The target was a NIPSNAP domain-containing protein from Bacteroidota.

Target sequence: MRKIITLLTVLLVSSLVMGQNQERLSVHFFDVPQNLESEFLKFNSEVNKTLENAGYGKNFYKLYRVKNSDQEKTLRYFQISSYTSDKHYEMTHDVGKEYEDLWNEMWDSEIGKKVWTFDNKTHIYRKVFRVEN

Starting nanobody, numbered sequentially along the chain: EVQLVESGGGLVQAGGSLRLSCAASGSIVSLSLMGWYRQAPGKQRVVVASIRRSGSTEYSNSVKGRFTISRDNAKNTVYLQMNSLKPEDTAVYYCWLARTIDLQYWGQGTQVTVSS

A model of the two together, with the target as the first chain:
Amino acid sequence: MRKIITLLTVLLVSSLVMGQNQERLSVHFFDVPQNLESEFLKFNSEVNKTLENAGYGKNFYKLYRVKNSDQEKTLRYFQISSYTSDKHYEMTHDVGKEYEDLWNEMWDSEIGKKVWTFDNKTHIYRKVFRVEN
Amino acid sequence: EVQLVESGGGLVQAGGSLRLSCAASGSIVSLSLMGWYRQAPGKQRVVVASIRRSGSTEYSNSVKGRFTISRDNAKNTVYLQMNSLKPEDTAVYYCWLARTIDLQYWGQGTQVTVSS
């Protein structure tokens, strides 16, 4: 108990520059090939259902299609999810076996290989914090 | 909480081999995607290889045919066998794990130095 609290305190001190309960977003941009759009949308809907069933509300991963046609061969999507605390973030990523199975299956799928990439180009992930002004 | 501990780095002559290991510990029941990134001095961290729970793999073009990633799901451990090493492979190598794209864990890194 004390050792766990000490480790959490060190992590929380690093986070306190940004605020322990500060609103934050996970922000994703995706380049989605047109032939994979249906599979991409289906995955987002299925994972959202697991979060809804766990009590985190509908459309936890909010997905937007970029309106202007600056995309000739791919569709650009923007996804956000919002968190009120580090605890909220952790709990919404630990919602059970169905959630984990969906992600495991996705990683082996065409969208896992071609859309949910790690190249920071066709898929860009940023964690952002609200700025007070 | 997940911890990733890398081992196997060091100094090796060009043309030589090294094998990196990364043990994952913590409350993760099923590891989805594991892999290796590297960061050379003055450059950004880039993907080297990744491996899925199924055993399916992907490699950056710069390492294909020379590096092999493997995993032991029973031990929650991922390995990177690096053959035919070049000075350009000199970098800090980071073990990496994702359950979802926005829940990622990083190791502390292990130095690999390839001398000519």

All structures and binding effects were computed and would need to be confirmed by experiment.

## Step 1

Ser32Glu + Asp102Tyr was predicted to render the binder far less potent than the starting design, which remained the reference. Binder Ser32 (CDR1) had hydrogen-bonded to target Asn104, and binder Asp102 (CDR3) to target Tyr89 and His93. The variant could not be placed reliably, so contacts did not explain the loss.

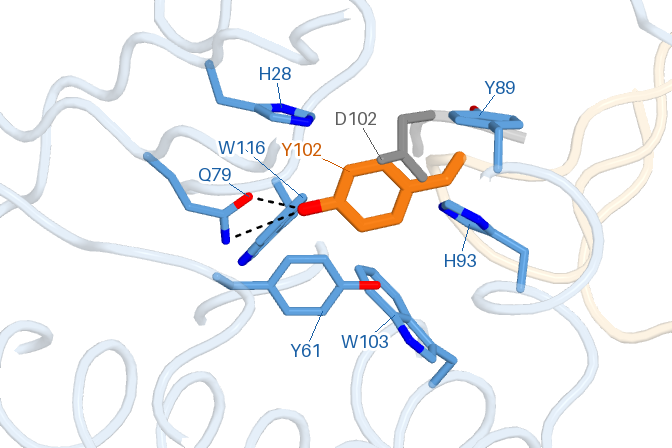
Asp102Tyr, with the old side chain gray, the new one orange, and target residues including Tyr89 and His93 blue. Here and below, any dashes link polar atoms that lie close in one sampled model; a bond that most other predictions lack is treated as absent in the text.

## Step 2

Ser56Thr + Ile101Leu kept predicted affinity about level and was not retained. Binder position 56 (CDR2) only grazed the target. In CDR3, leucine kept isoleucine's contacts with target Trp103, Trp116 and His123 but exchanged His28, Trp107 and Phe118 for Phe30. This aromatic patch apparently accepted more than one hydrophobic shape.

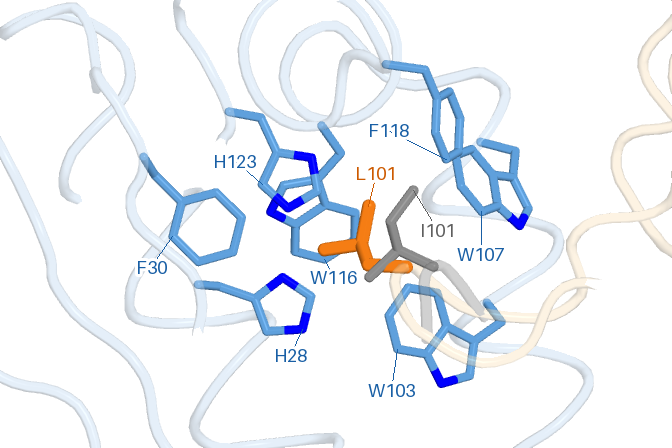
Ile101Leu with target Phe30, Trp103, Trp107 and Trp116.

## Step 3

Introducing Arg99Lys left computed affinity essentially unchanged, and the reference stood. Binder Arg99 (CDR3) had formed a salt bridge with target Glu100. Lysine kept the charge but lost the bridge, suggesting that this pairing contributed little.

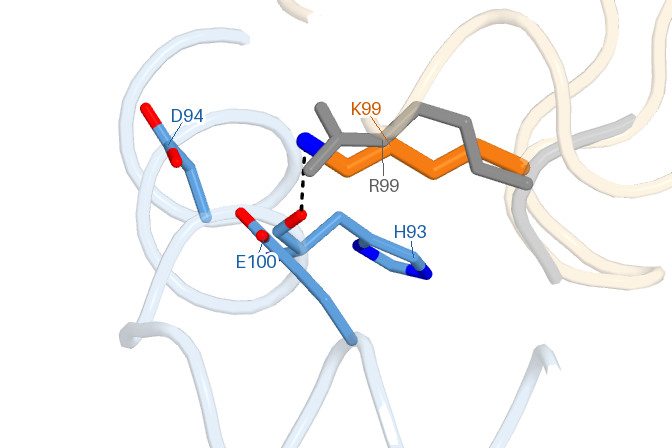
Arg99Lys with target His93, Asp94 and Glu100.

## Step 4

With Ser54Gly + Thr100Ser, modelled binding came out weaker than for the reference, and the pair was dropped. Binder Ser54 (CDR2) had hydrogen-bonded to target Asp108, while binder Thr100 (CDR3) lay against target Tyr99 and Trp103. Losing the serine hydroxyl or the threonine methyl may have mattered, but the variant's placement was too uncertain to tell.

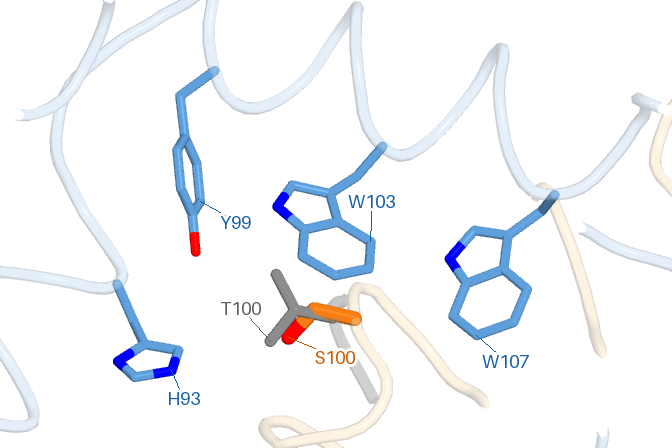
Thr100Ser with target Tyr99 and Trp103.

## Step 5

Ser30Tyr + Ala98Pro was predicted to make the binder more potent, giving a new reference. Both original residues had made only glancing contact. Binder Tyr30 (CDR1) now rested against target Asn104, and binder Pro98 (CDR3) against target Trp107. Fuller coverage of this target helix, or loop stiffening by proline, could have helped, although neither swap was tested alone.

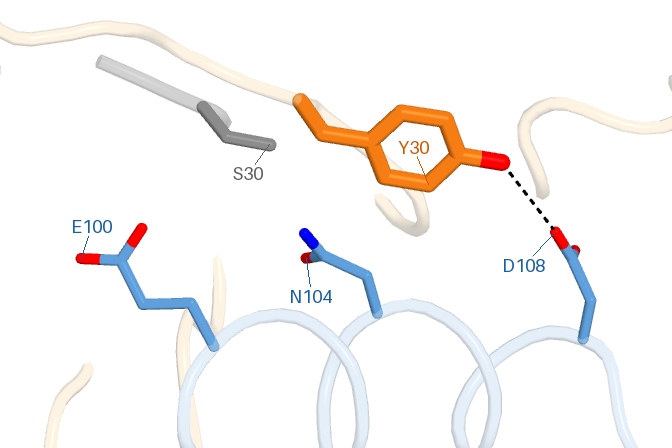
Ser30Tyr with target Glu100, Asn104 and Asp108.

## Step 6

Ser32Gly raised predicted affinity and was carried forward. Serine had packed against target Trp107, which glycine only brushed. Binder Ser54 gained a backbone hydrogen bond to target Asp108, while hydrogen bonds from CDR3 to target Trp107 and Tyr83 disappeared. The contacts did not clearly explain the gain; glycine may have let the loops settle with less strain.

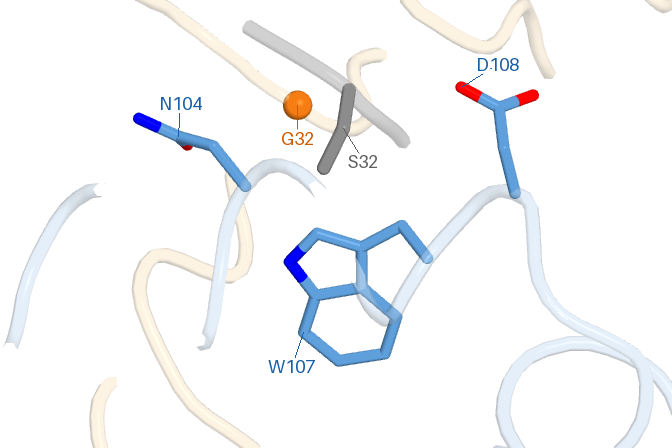
Ser32Gly with target Asn104, Trp107 and Asp108.

## Step 7

Introducing Leu33Phe + Ser54His decreased computed affinity, so the reference was kept. Binder Leu33 (CDR1) had touched both target Trp107 and Phe118, whereas phenylalanine reached only Trp107. Binder His54 still hydrogen-bonded to target Asp108 but lacked the backbone bond. New CDR1 contacts with target Glu100 and Asp101 apparently did not compensate for the poorer fit of one or both rings.

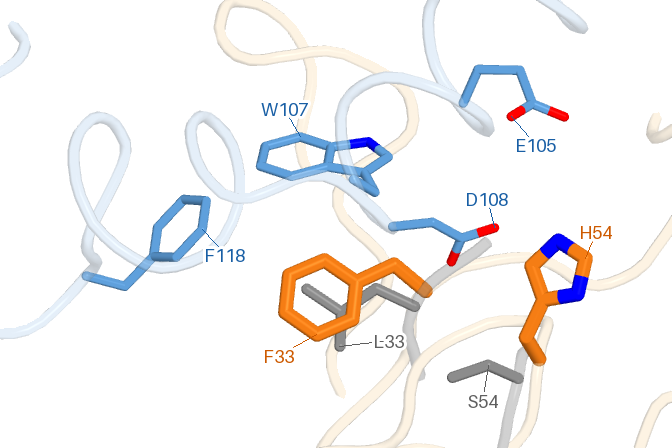
Leu33Phe + Ser54His with target Trp107, Asp108 and Phe118.

## Step 8

With Asp102Ile + Leu103Phe, predicted binding came out far weaker than for the reference, and both swaps were discarded. Binder Asp102 had made backbone hydrogen bonds to target Tyr89 and Tyr125; isoleucine offered only packing. Binder Phe103 added target Tyr89 to leucine's contact with His93, but binder Ile101 lost target Trp103. A branched, nonpolar residue at position 102 may have displaced CDR3, though the pair did not isolate this.

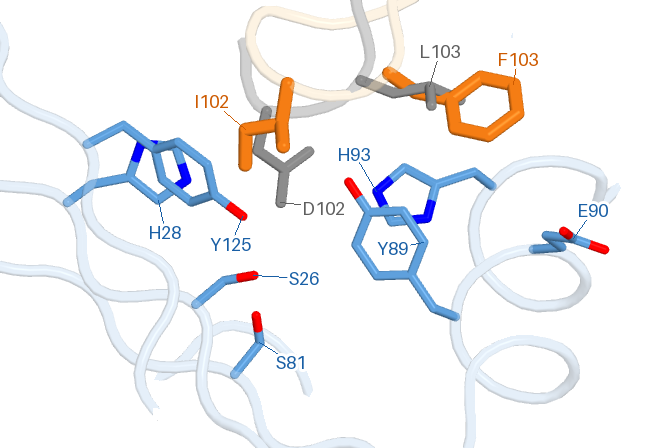
Asp102Ile + Leu103Phe with target His28, Tyr89, His93 and Tyr125.

## Step 9

Gly32Ser + Arg52Thr was expected to render the binder less potent than the reference and was not adopted. Binder Arg52 (CDR2) had hydrogen-bonded to the backbone of target Trp107 and Gly112. The shorter threonine bonded to target Asp108 instead, and the restored serine to target Trp107. Lost reach was a plausible cause, but the pair also reversed the favorable swap of step 6.

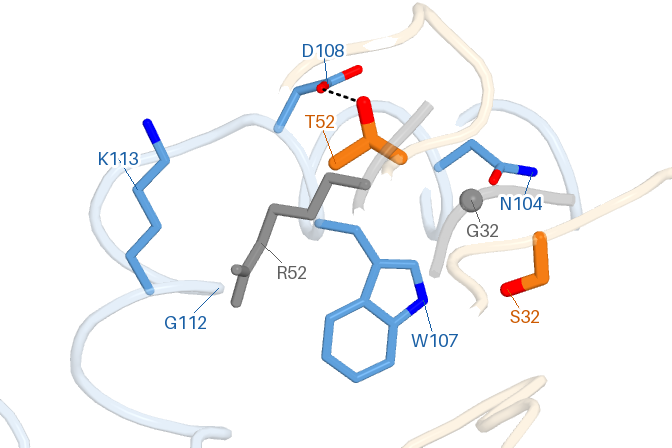
Gly32Ser + Arg52Thr with target Trp107, Asp108 and Gly112.

## Step 10

Arg52Lys + Ser54Ile sharply lowered predicted affinity, leaving the reference in place. Binder Lys52 exchanged arginine's hydrogen bonds for bonding to the backbone of target Asp108, and brought its positive charge near target Lys113. Binder Ile54 lost serine's bonds to target Asp108 and found no lasting partner. Both repulsion and lost hydrogen bonding may have contributed.

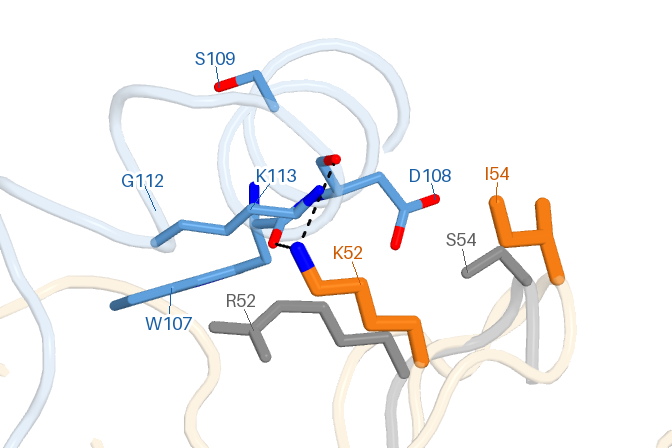
Arg52Lys + Ser54Ile with target Asp108, Gly112 and Lys113.

## Step 11

Introducing Ile101Pro + Leu103Phe increased modelled affinity, and this design became the reference. Binder Pro101 stayed against target Trp103, Trp107 and Trp116 while giving up His28, Phe118 and His123. Binder Phe103 again spanned target Tyr89 and His93. Proline packs well on aromatic faces and restricts the backbone, so either swap could have helped. The result also suggested that Asp102Ile had been the liability in step 8.

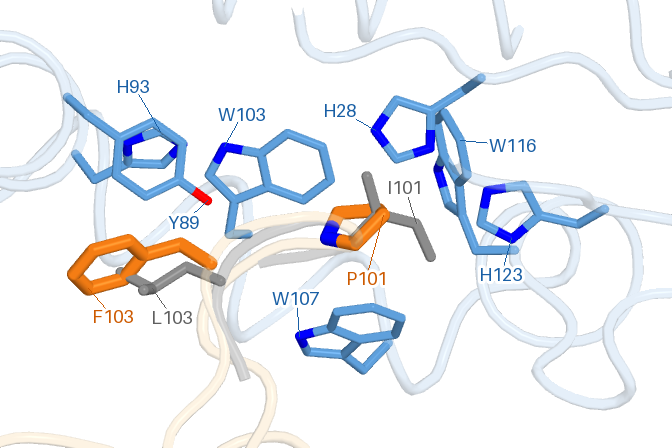
Ile101Pro + Leu103Phe with target Tyr89, His93, Trp103, Trp107 and Trp116.

## Step 12

With Leu31Ile + Asp102Glu, computed binding came out stronger than for the reference, and both swaps were kept. Binder position 31 (CDR1) only skimmed target Asn104 before and after. Binder Glu102 preserved aspartate's hydrogen bonds to target Ser26, Tyr89 and His93 and added bonds to target His28 and Tyr83. Its longer reach toward these polar strand residues was the likelier explanation, although it was not tested separately.

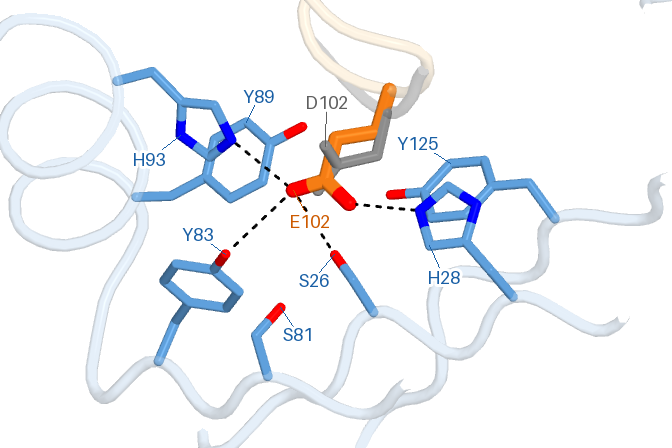
Asp102Glu with target Ser26, His28, Tyr83 and His93.

## Step 13

Phe103Tyr was predicted to leave the binder about as potent as the reference, so phenylalanine stayed. Tyrosine preserved the ring contacts with target Tyr89 and His93 and added a hydrogen bond to target Glu90. That bond may merely have replaced interactions with water.

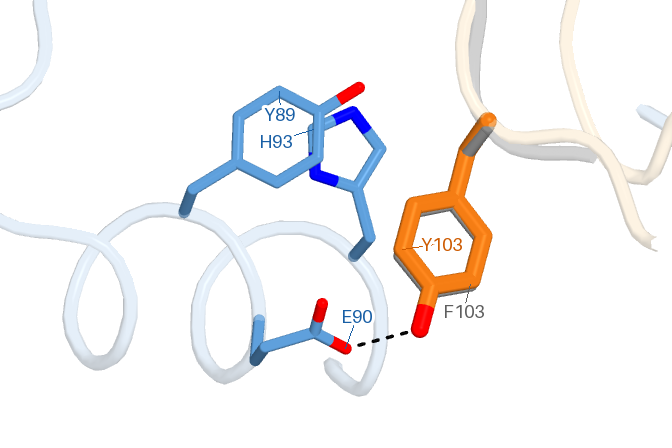
Phe103Tyr with target Tyr89, Glu90 and His93.

## Step 14

Tyr30Ser + Arg53Lys kept expected affinity roughly unchanged and was not carried forward. Binder Ser30 lost the ring's packing against target Asn104 but retained the backbone hydrogen bond to it. Binder position 53 (CDR2) remained on the fringe of target Asp108. Neither original side chain appeared essential in this background.

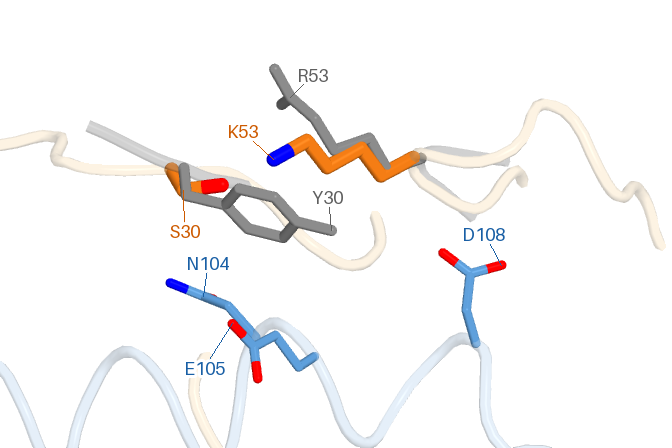
Tyr30Ser + Arg53Lys with target Asn104, Glu105 and Asp108.

## Step 15

Introducing Leu33Ile + Arg52Met greatly decreased predicted affinity, and the reference stood. Binder Ile33 kept target Trp107 but lost target Phe118, which also parted from binder Pro98. Binder Met52 still lay along target Asp108 and Lys113, but could not donate arginine's hydrogen bonds to the target backbone. Either loss could have driven the decline.

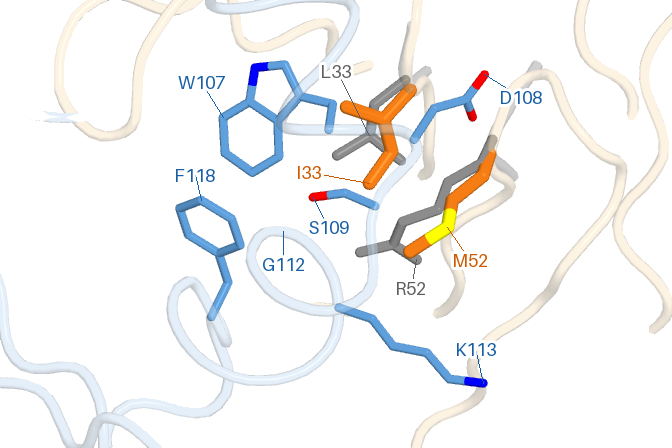
Leu33Ile + Arg52Met with target Trp107, Gly112, Lys113 and Phe118.

## Final design

The best design came from step 12 and was predicted to bind far better than the start. It carried Ser30Tyr + Leu31Ile + Ser32Gly + Ala98Pro + Ile101Pro + Asp102Glu + Leu103Phe.

Final sequence: EVQLVESGGGLVQAGGSLRLSCAASGSIVYIGLMGWYRQAPGKQRVVVASIRRSGSTEYSNSVKGRFTISRDNAKNTVYLQMNSLKPEDTAVYYCWLPRTPEFQYWGQGTQVTVSS

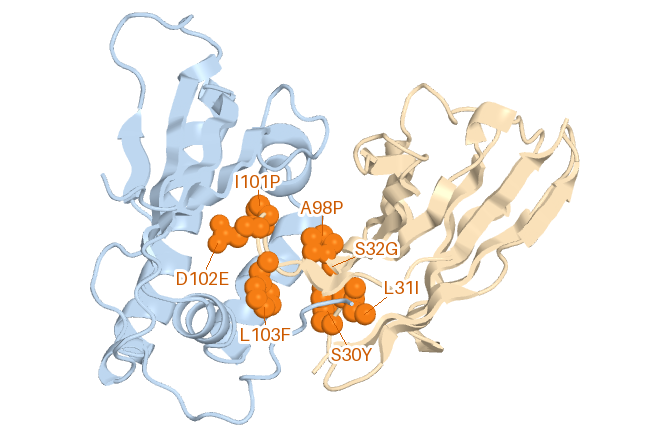
The final complex, with the target pale blue, the binder pale orange and side chains differing from the start as orange spheres.

## What the predictions favored

The predictions favored compact hydrophobic side chains against the target's aromatic patch: binder Pro101 on target Trp103, Trp107 and Trp116, and binder Leu33 and Pro98 on target Trp107 and Phe118, supported by binder Trp96 and Thr100. At binder position 102 they favored an acid, with glutamate reaching target Ser26, His28, Tyr83 and His93, followed by an aromatic ring at binder position 103. Along the target helix, they favored binder Arg52 for bonding to the target backbone, binder Ser54 beside target Asp108, and glycine at binder position 32.

Binder positions 30, 53, 56 and 99 tolerated the swaps tried. Predicted binding fell whenever a design replaced binder Leu33, Arg52 or Ser54, or removed the acid at position 102. These were the changes to avoid, although each came paired with another swap, so its individual cost remained an inference.